A nanobody against a gammaproteobacterial STAS domain-containing protein

The target was a STAS domain-containing protein from Gammaproteobacteria, possibly a single domain of it: MSISSDLNNNALVIHIEEEFNFHCQAEFRQAYEEKIQSDTSGITIDFLRTRYIDSASLGMMLILREYVGKHCQAQENRIELVNCTRDVIEILRVTNFEKLFLLK

The starting design was a nanobody (VHH): QVKLEESGGGSVQAGGSLRLSCAASGHIDSNVVMGWFRQVPGKEREGVARILTAINFTWYADSVRDRFTISQDNAKNTVYLQMNSLKLEDTAIYYCTLVFLPRYYGESLRTVWGQGTQVTVSS

Structure prediction before any mutation:
Amino acid sequence: MSISSDLNNNALVIHIEEEFNFHCQAEFRQAYEEKIQSDTSGITIDFLRTRYIDSASLGMMLILREYVGKHCQAQENRIELVNCTRDVIEILRVTNFEKLFLLK
Amino acid sequence: QVKLEESGGGSVQAGGSLRLSCAASGHIDSNVVMGWFRQVPGKEREGVARILTAINFTWYADSVRDRFTISQDNAKNTVYLQMNSLKLEDTAIYYCTLVFLPRYYGESLRTVWGQGTQVTVSS
Repeated sequence: MSISSDLNNNALVIHIEEEFNFHCQAEFRQAYEEKIQSDTSGITIDFLRTRYIDSASLGMMLILREYVGKHCQAQENRIELVNCTRDVIEILRVTNFEKLFLLK
Repeated sequence: QVKLEESGGGSVQAGGSLRLSCAASGHIDSNVVMGWFRQVPGKEREGVARILTAINFTWYADSVRDRFTISQDNAKNTVYLQMNSLKLEDTAIYYCTLVFLPRYYGESLRTVWGQGTQVTVSS
């Protein structure tokens, strides 16, 4: 399984794989860089299949935030995180990443 | 067993500065969050500052933003809290924390707490 993304109605949804870690770097970057357009107005990261995230993946999410702020209409502080498991939520909370994103 | 040793607390006049240190003993990997909570007697502990050491990402409570700076020395497994422009309301016991993030799927988060160090700000 791999990272995929869909751009519909100026909203991008990125679908993460079972483990979001260092090995995902190129796929994650490509998933948003290939599809974000200047009029892209919403960004969502979908963790439905995701069981585990680490420090490297959190760093990749910060890079996405910076990219969004520079390249499109979406606001970097309103990127949505959806379908997080309890374990993923706990990691986001102890790192205070839930303050940088919209945890849904 | 990982242990945390805080130092640098004490008394200072309002407007002054203090620097807290927290050294982790033993071997720790880079997949940790270190930082401080503080507690005024009779109140709940509140988070003050944290650092995700692997990527040097920092977070601050709104009440201390722009006055406190957290930093790290990875070679010494030590984090520092530079506290500037101290106010009476900063008086509290400051506890260092270390959270071990999971290294793999299924591992639980684990938190280690220091013994606490008193910071007293007077007028």

Every structure and binding outcome here is a prediction, with no experimental measurement behind it. Residues are numbered sequentially along each chain, not by an antibody scheme.

All three binding loops met the target. In CDR1, N31 hydrogen-bonded to target S55 and V33 lay against target T95. In CDR2, R50 and W59 engaged the target stretch from R93 to N96, while L52 and F57 covered a largely hydrophobic target patch of L58, L62, T95, F97 and L100. CDR3 spanned from the target loop carrying R51 and Y52 to the helix carrying E90, I91, V94 and T95. Each mutant was built on and compared with the reference, the best design up to that point.

F57P replaced the CDR2 phenylalanine that rested on target L62, F97 and L100. By prediction, it probably left the binder holding the target far less tightly. Proline reached only target L62, and binder R50 lost its hydrogen bond to the target R93 backbone and its packing against V94. The small ring likely left the hydrophobic patch uncovered, and its backbone restraint may also have distorted the loop.

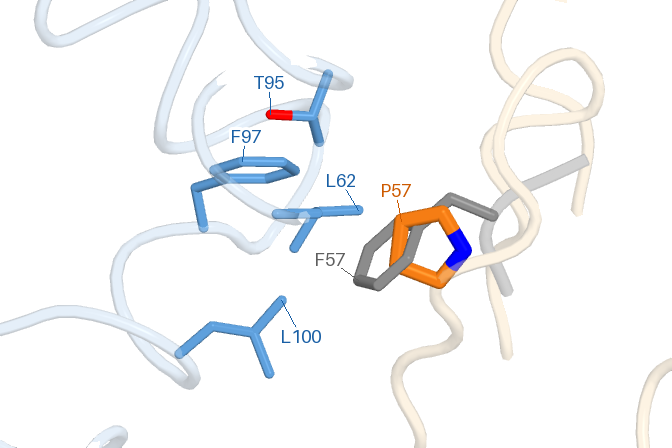
F57P, with the old side chain in gray, the new one in orange, and target L62, T95, F97 and L100 in blue. In every panel, a dashed line is a polar contact in that particular model; the description keeps to bonds found in a majority of the models.

Y105I changed a CDR3 tyrosine that hydrogen-bonded to target R51 and lay against it. Our model estimated that the mutation boosted binding, and this mutant became the reference. Isoleucine gave up the hydrogen bond but touched target E18 and E19 as well as R51. Charged residues have nonpolar stems, and a compact hydrocarbon side chain may have fitted among these better than the long aromatic one.

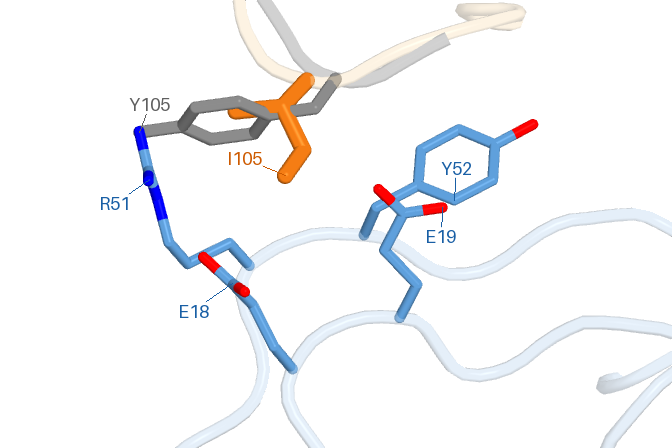
Y105I beside target E18, E19, R51 and Y52.

I105D put a carboxylate where that isoleucine met target E18, E19 and R51. With it swapped in, the design ended up a weaker predicted binder. Aspartate formed a salt bridge with target R51, but lost E18 and E19 and sat close to the like charge of target D87. Repulsion and lost packing probably outweighed the new ion pair.

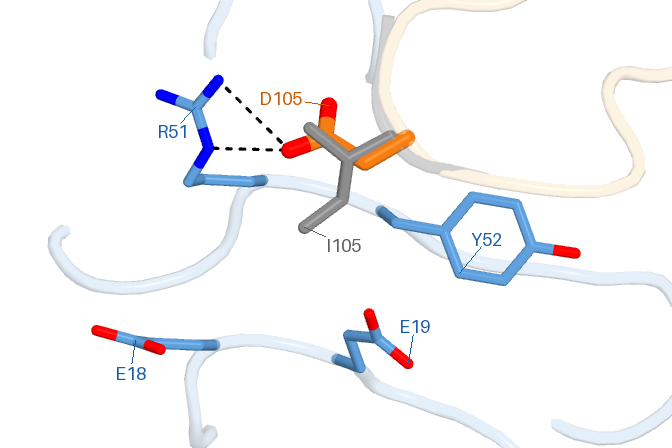
I105D with target E18, E19, R51 and Y52.

L101M exchanged a CDR3 leucine lying on target T95 for a more flexible side chain. For binding to the target, it was predicted to be about neutral, and it was not kept. Methionine retained target T95 and added I91, while binder L52 lost touch with target L58. The gain and loss may have cancelled.

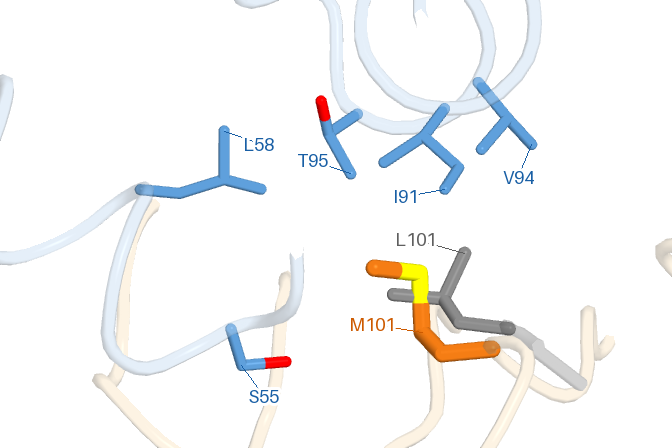
L101M among target S55, L58, I91, V94 and T95.

F57M removed the aromatic ring that covered target L62, F97 and L100. So modified, the binder was expected to bind the target less readily. Methionine held target L62 and F97 but missed L100, and a new contact between binder W59 and target K99 did not compensate. A thin, flexible chain seemed unable to cover the same area as the ring.

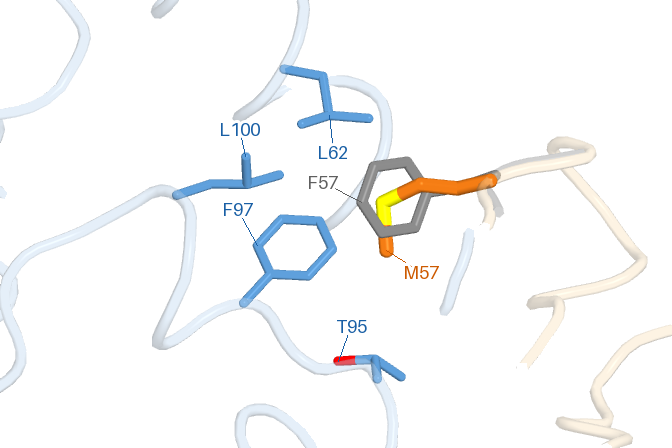
F57M facing target L62, T95, F97 and L100.

L109P altered the CDR3 leucine that leaned on E90 and V94 of a target helix. Against the target, it made for a worse binder in the model. Proline still touched both residues. Elsewhere, binder V99 gained contact with target V94 and binder L52 lost target T95. These contacts did not clearly explain the result, though proline may have filled the space less well or strained the loop.

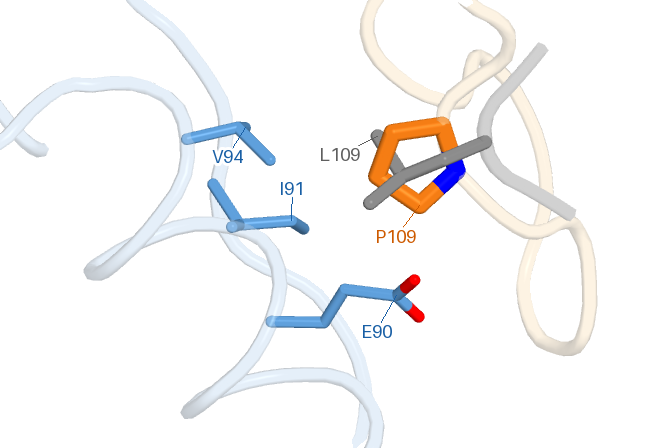
L109P next to target E90, I91 and V94.

V33R placed a long, positive side chain in CDR1, where the reference valine only grazed target V94 and T95. The prediction was that it probably loosened binding. Arginine lay against target V94 and hydrogen-bonded to its backbone, and binder N31 and R103 gained contacts with target D54 and Y52, respectively. However, binder R50 lost its bonds to the backbone of target R93 and V94, and binder L52 left target L58. The new arginine appeared to compete with R50 for the same site.

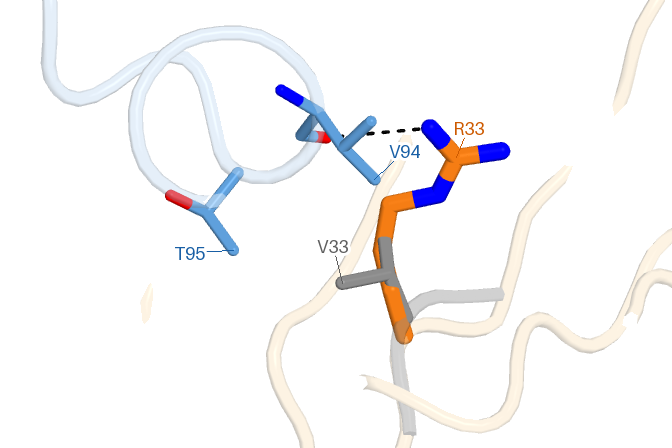
V33R with target V94 and T95.

I105P introduced a ring at the CDR3 position touching target E18, E19 and R51. Our model estimated that binding hardly changed, and isoleucine stayed. Proline rested on target E19 and Y52. This fitted the idea that the site suited a compact, nonpolar residue, with some freedom in exactly which neighbours it touched.

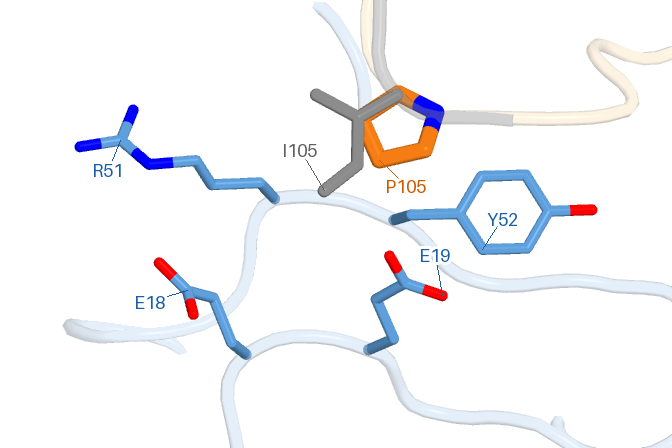
I105P near target E18, E19, R51 and Y52.

Y104F took the hydroxyl off a CDR3 tyrosine that just brushed target Y52. After the swap, the mutant ended up with predicted binding much like that of the reference, which was retained. Phenylalanine was equally peripheral, suggesting that the hydroxyl contributed little. Binder R50 lost its bond to the target R93 backbone without evident cost.

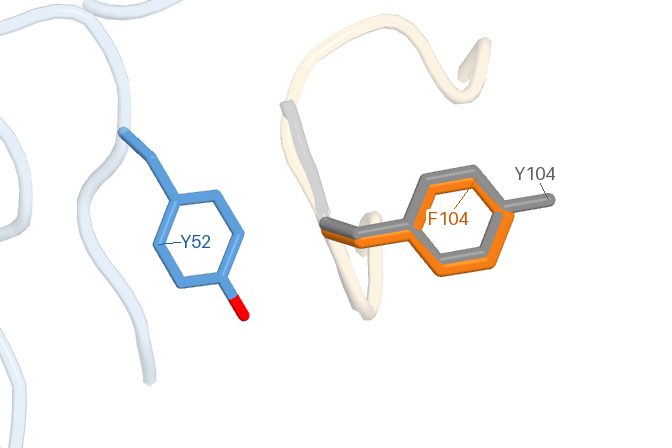
Y104F beside target Y52.

P102V replaced the CDR3 proline that sat against target I91 and hydrogen-bonded through its backbone to target Y52. For binding, the mutation was computed to be detrimental. Valine made no consistent contact with the target. Binder I105 slipped off target E18 and E19 and binder R50 lost its bond to target R93, although binder L109 picked up target I91. Proline had probably held the loop in a shape that also positioned its neighbours.

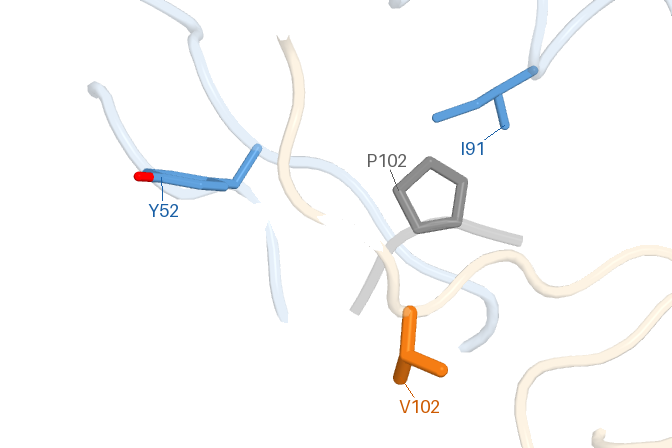
P102V with target Y52 and I91.

L52S put a small polar residue in place of the CDR2 leucine contacting target S55, L58 and T95. This made for a worse predicted binder against the target. Serine scarcely reached target T95, while binder I55 gained contacts with target L58 and F97. That rearrangement apparently could not replace the leucine's nonpolar bulk.

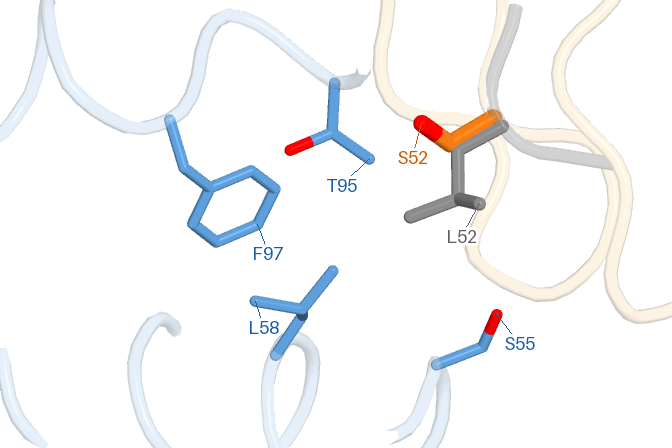
L52S among target S55, L58, T95 and F97.

R50E reversed the charge of the CDR2 arginine that hydrogen-bonded to target N96 and to the backbone of target R93 and V94. In the model, it probably left the binder attached far less tightly. The mutant could not be placed reliably on the target, so its contacts were unknown. Arginine can donate hydrogen bonds to carbonyl oxygens exposed at the end of a helix, whereas glutamate cannot and would likely be repelled there.

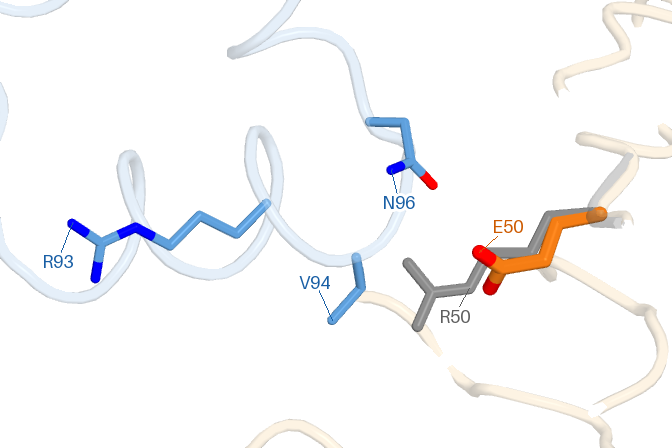
R50E, superimposed on the earlier design's pose, with target R93, V94 and N96.

F57L substituted a branched aliphatic side chain for the ring on target L62, F97 and L100. Our model estimated that it diminished binding. Like methionine, leucine kept target L62 and F97 but not L100. Binder R50 also lost its bond to target R93, while binder V99 gained target V94. Every replacement tried here had missed L100, suggesting that the reach of the ring mattered beyond hydrophobicity alone.

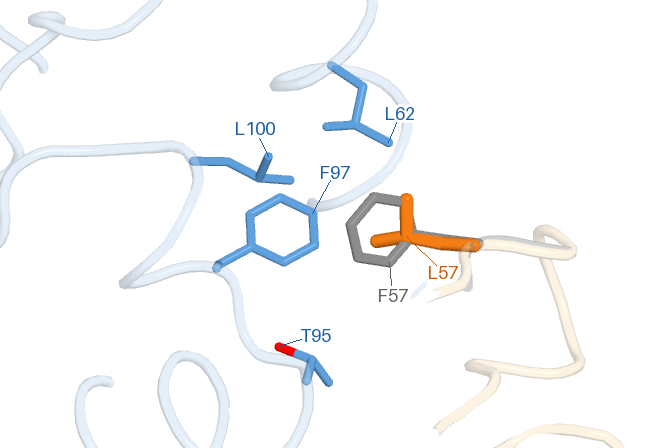
F57L facing target L62, T95, F97 and L100.

L109A cut the leucine on target E90 and V94 back to a methyl group. With alanine swapped in, the design ended up a much weaker predicted binder. Alanine still touched target E90 and made a backbone hydrogen bond to it, but no longer reached V94. Binder L52 also lost target L58, and binder I105 lost target E18. Proline had kept the V94 contact and suffered less, so covering that valine was probably an important role of this position.

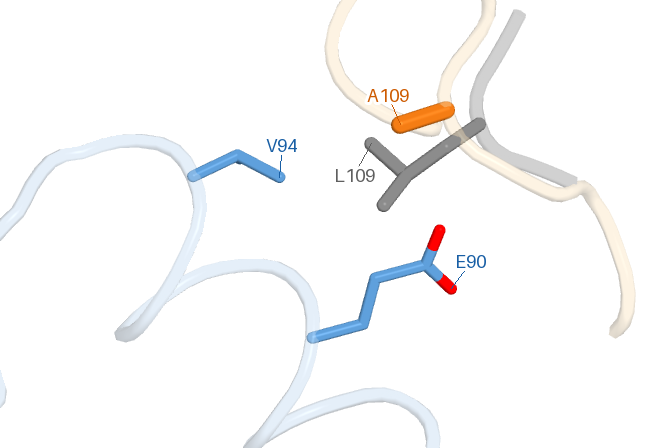
L109A next to target E90 and V94.

Y104R brought a positive charge to the CDR3 position that skimmed target Y52. For binding to the target, it was modelled as roughly neutral and was not carried forward. Arginine also made only glancing contact with Y52. With tyrosine, phenylalanine and arginine faring alike, this side chain seemed to lie mostly outside the interface.

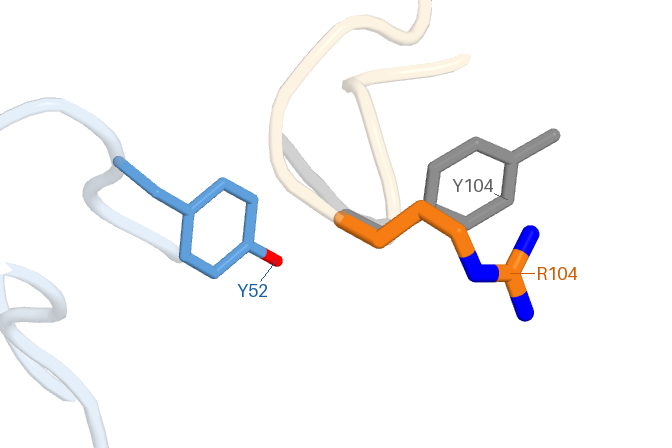
Y104R beside target Y52.

A54S added a hydroxyl to a CDR2 alanine in marginal contact with target S55. Carrying it, the binder was expected to bind about as before, so the reference stood. Serine formed a hydrogen bond to target S55. A bond of this kind may do little more than replace those that both groups would otherwise make with water.

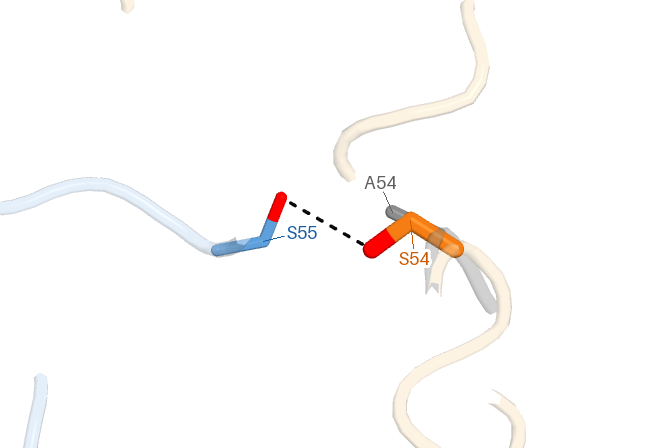
A54S with target S55.

P102M set a long, flexible residue in place of the proline that touched target I91 and bonded through its backbone to target Y52. Against the target, it made for a poorer computed binder. Methionine lay on Y52 but lost both original interactions. Binder R103 gained a salt bridge and a hydrogen bond with target D87, and binder V99 met target V94. As with valine, though, binder I105 left target E18 and E19 and binder R50 lost target R93, again pointing to a role for proline in shaping the loop.

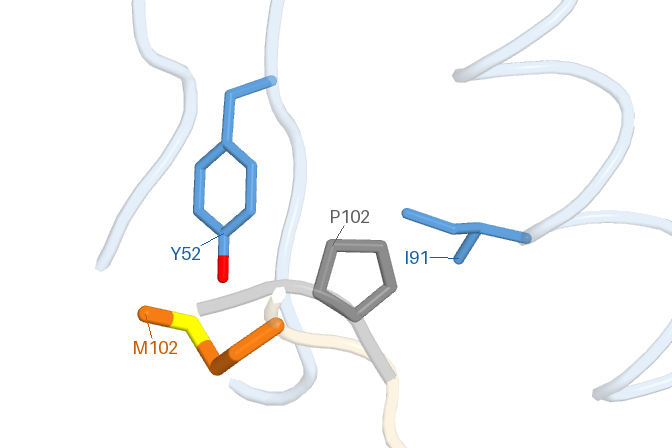
P102M near target Y52 and I91.

N31E gave extra length and a negative charge to the CDR1 residue that hydrogen-bonded to target S55. By prediction, it probably tightened binding, and the mutant, which also carried Y105I, became the reference. Glutamate lay against target S55 and hydrogen-bonded to both its side chain and its backbone, and binder I55 also settled against that serine. Binder L52 lost target L58 and T95, and binder L101 lost target T95. A carboxylate is well suited to accepting a bond from an exposed backbone NH at the start of a helix, which may have outweighed those losses.

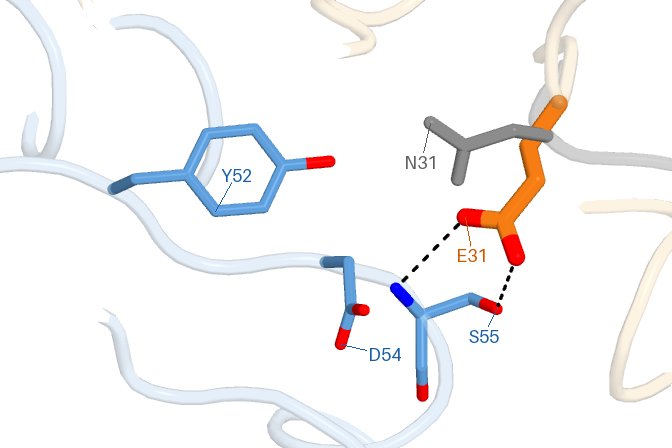
N31E with target Y52, D54 and S55.

I105K placed a positive charge where isoleucine contacted target E18, E19 and R51. Our model estimated that it reduced binding. Lysine made a salt bridge with target E18 and stayed against R51 but lost E19, while binder L101 regained target T95. As with aspartate, an ion pair did not pay off, perhaps because either charge finds a like charge nearby on this mixed surface.

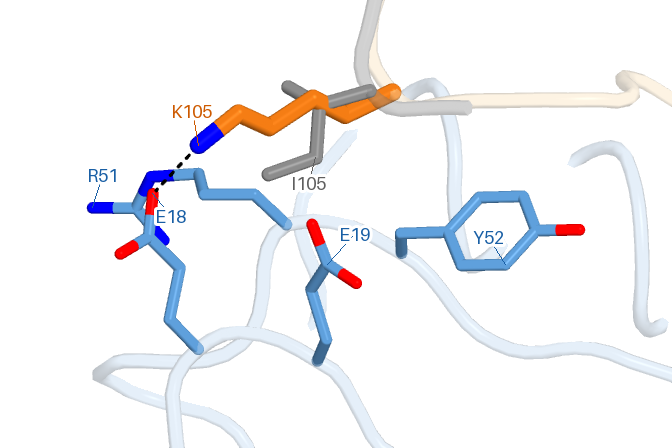
I105K beside target E18, E19, R51 and Y52.

The best design overall carried Y105I and N31E. Its interface was modelled with confidence, and it was predicted to bind far better than the starting design.

Final sequence: QVKLEESGGGSVQAGGSLRLSCAASGHIDSEVVMGWFRQVPGKEREGVARILTAINFTWYADSVRDRFTISQDNAKNTVYLQMNSLKLEDTAIYYCTLVFLPRYIGESLRTVWGQGTQVTVSS

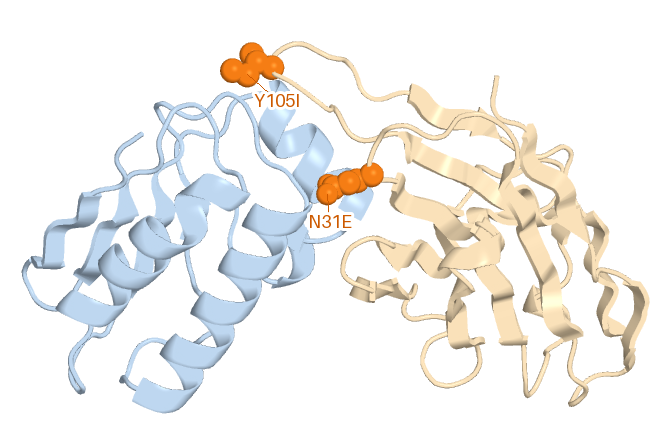
The whole final complex, with the target in pale blue, the binder in pale orange, and the side chains changed by N31E and Y105I as orange spheres.

Taken together, the predictions favored a binder anchored by R50, F57 and L109, the positions where mutations cost the most. They favored arginine at 50 to donate hydrogen bonds to target N96 and the backbone of R93 and V94, an aromatic ring at 57 to span target L62, F97 and L100, and a full-sized aliphatic side chain at 109 to cover target E90 and V94. Around these, they preferred proline at binder position 102 beside target Y52 and I91, leucine over serine at 52, glutamate at 31 to engage target S55, and a compact nonpolar residue at 105 near target E18, E19 and R51. Binder positions 54, 101 and 104 tolerated the substitutions tried, without gain.

The predictions argued against shrinking the hydrophobic anchors or replacing them with proline, reversing the charge at binder position 50, crowding that arginine with another at 33, and putting either charge at 105. On this target, a new salt bridge or hydrogen bond was not in itself a sign of better predicted binding, and each had to be weighed against the packing and loop shape it disturbed.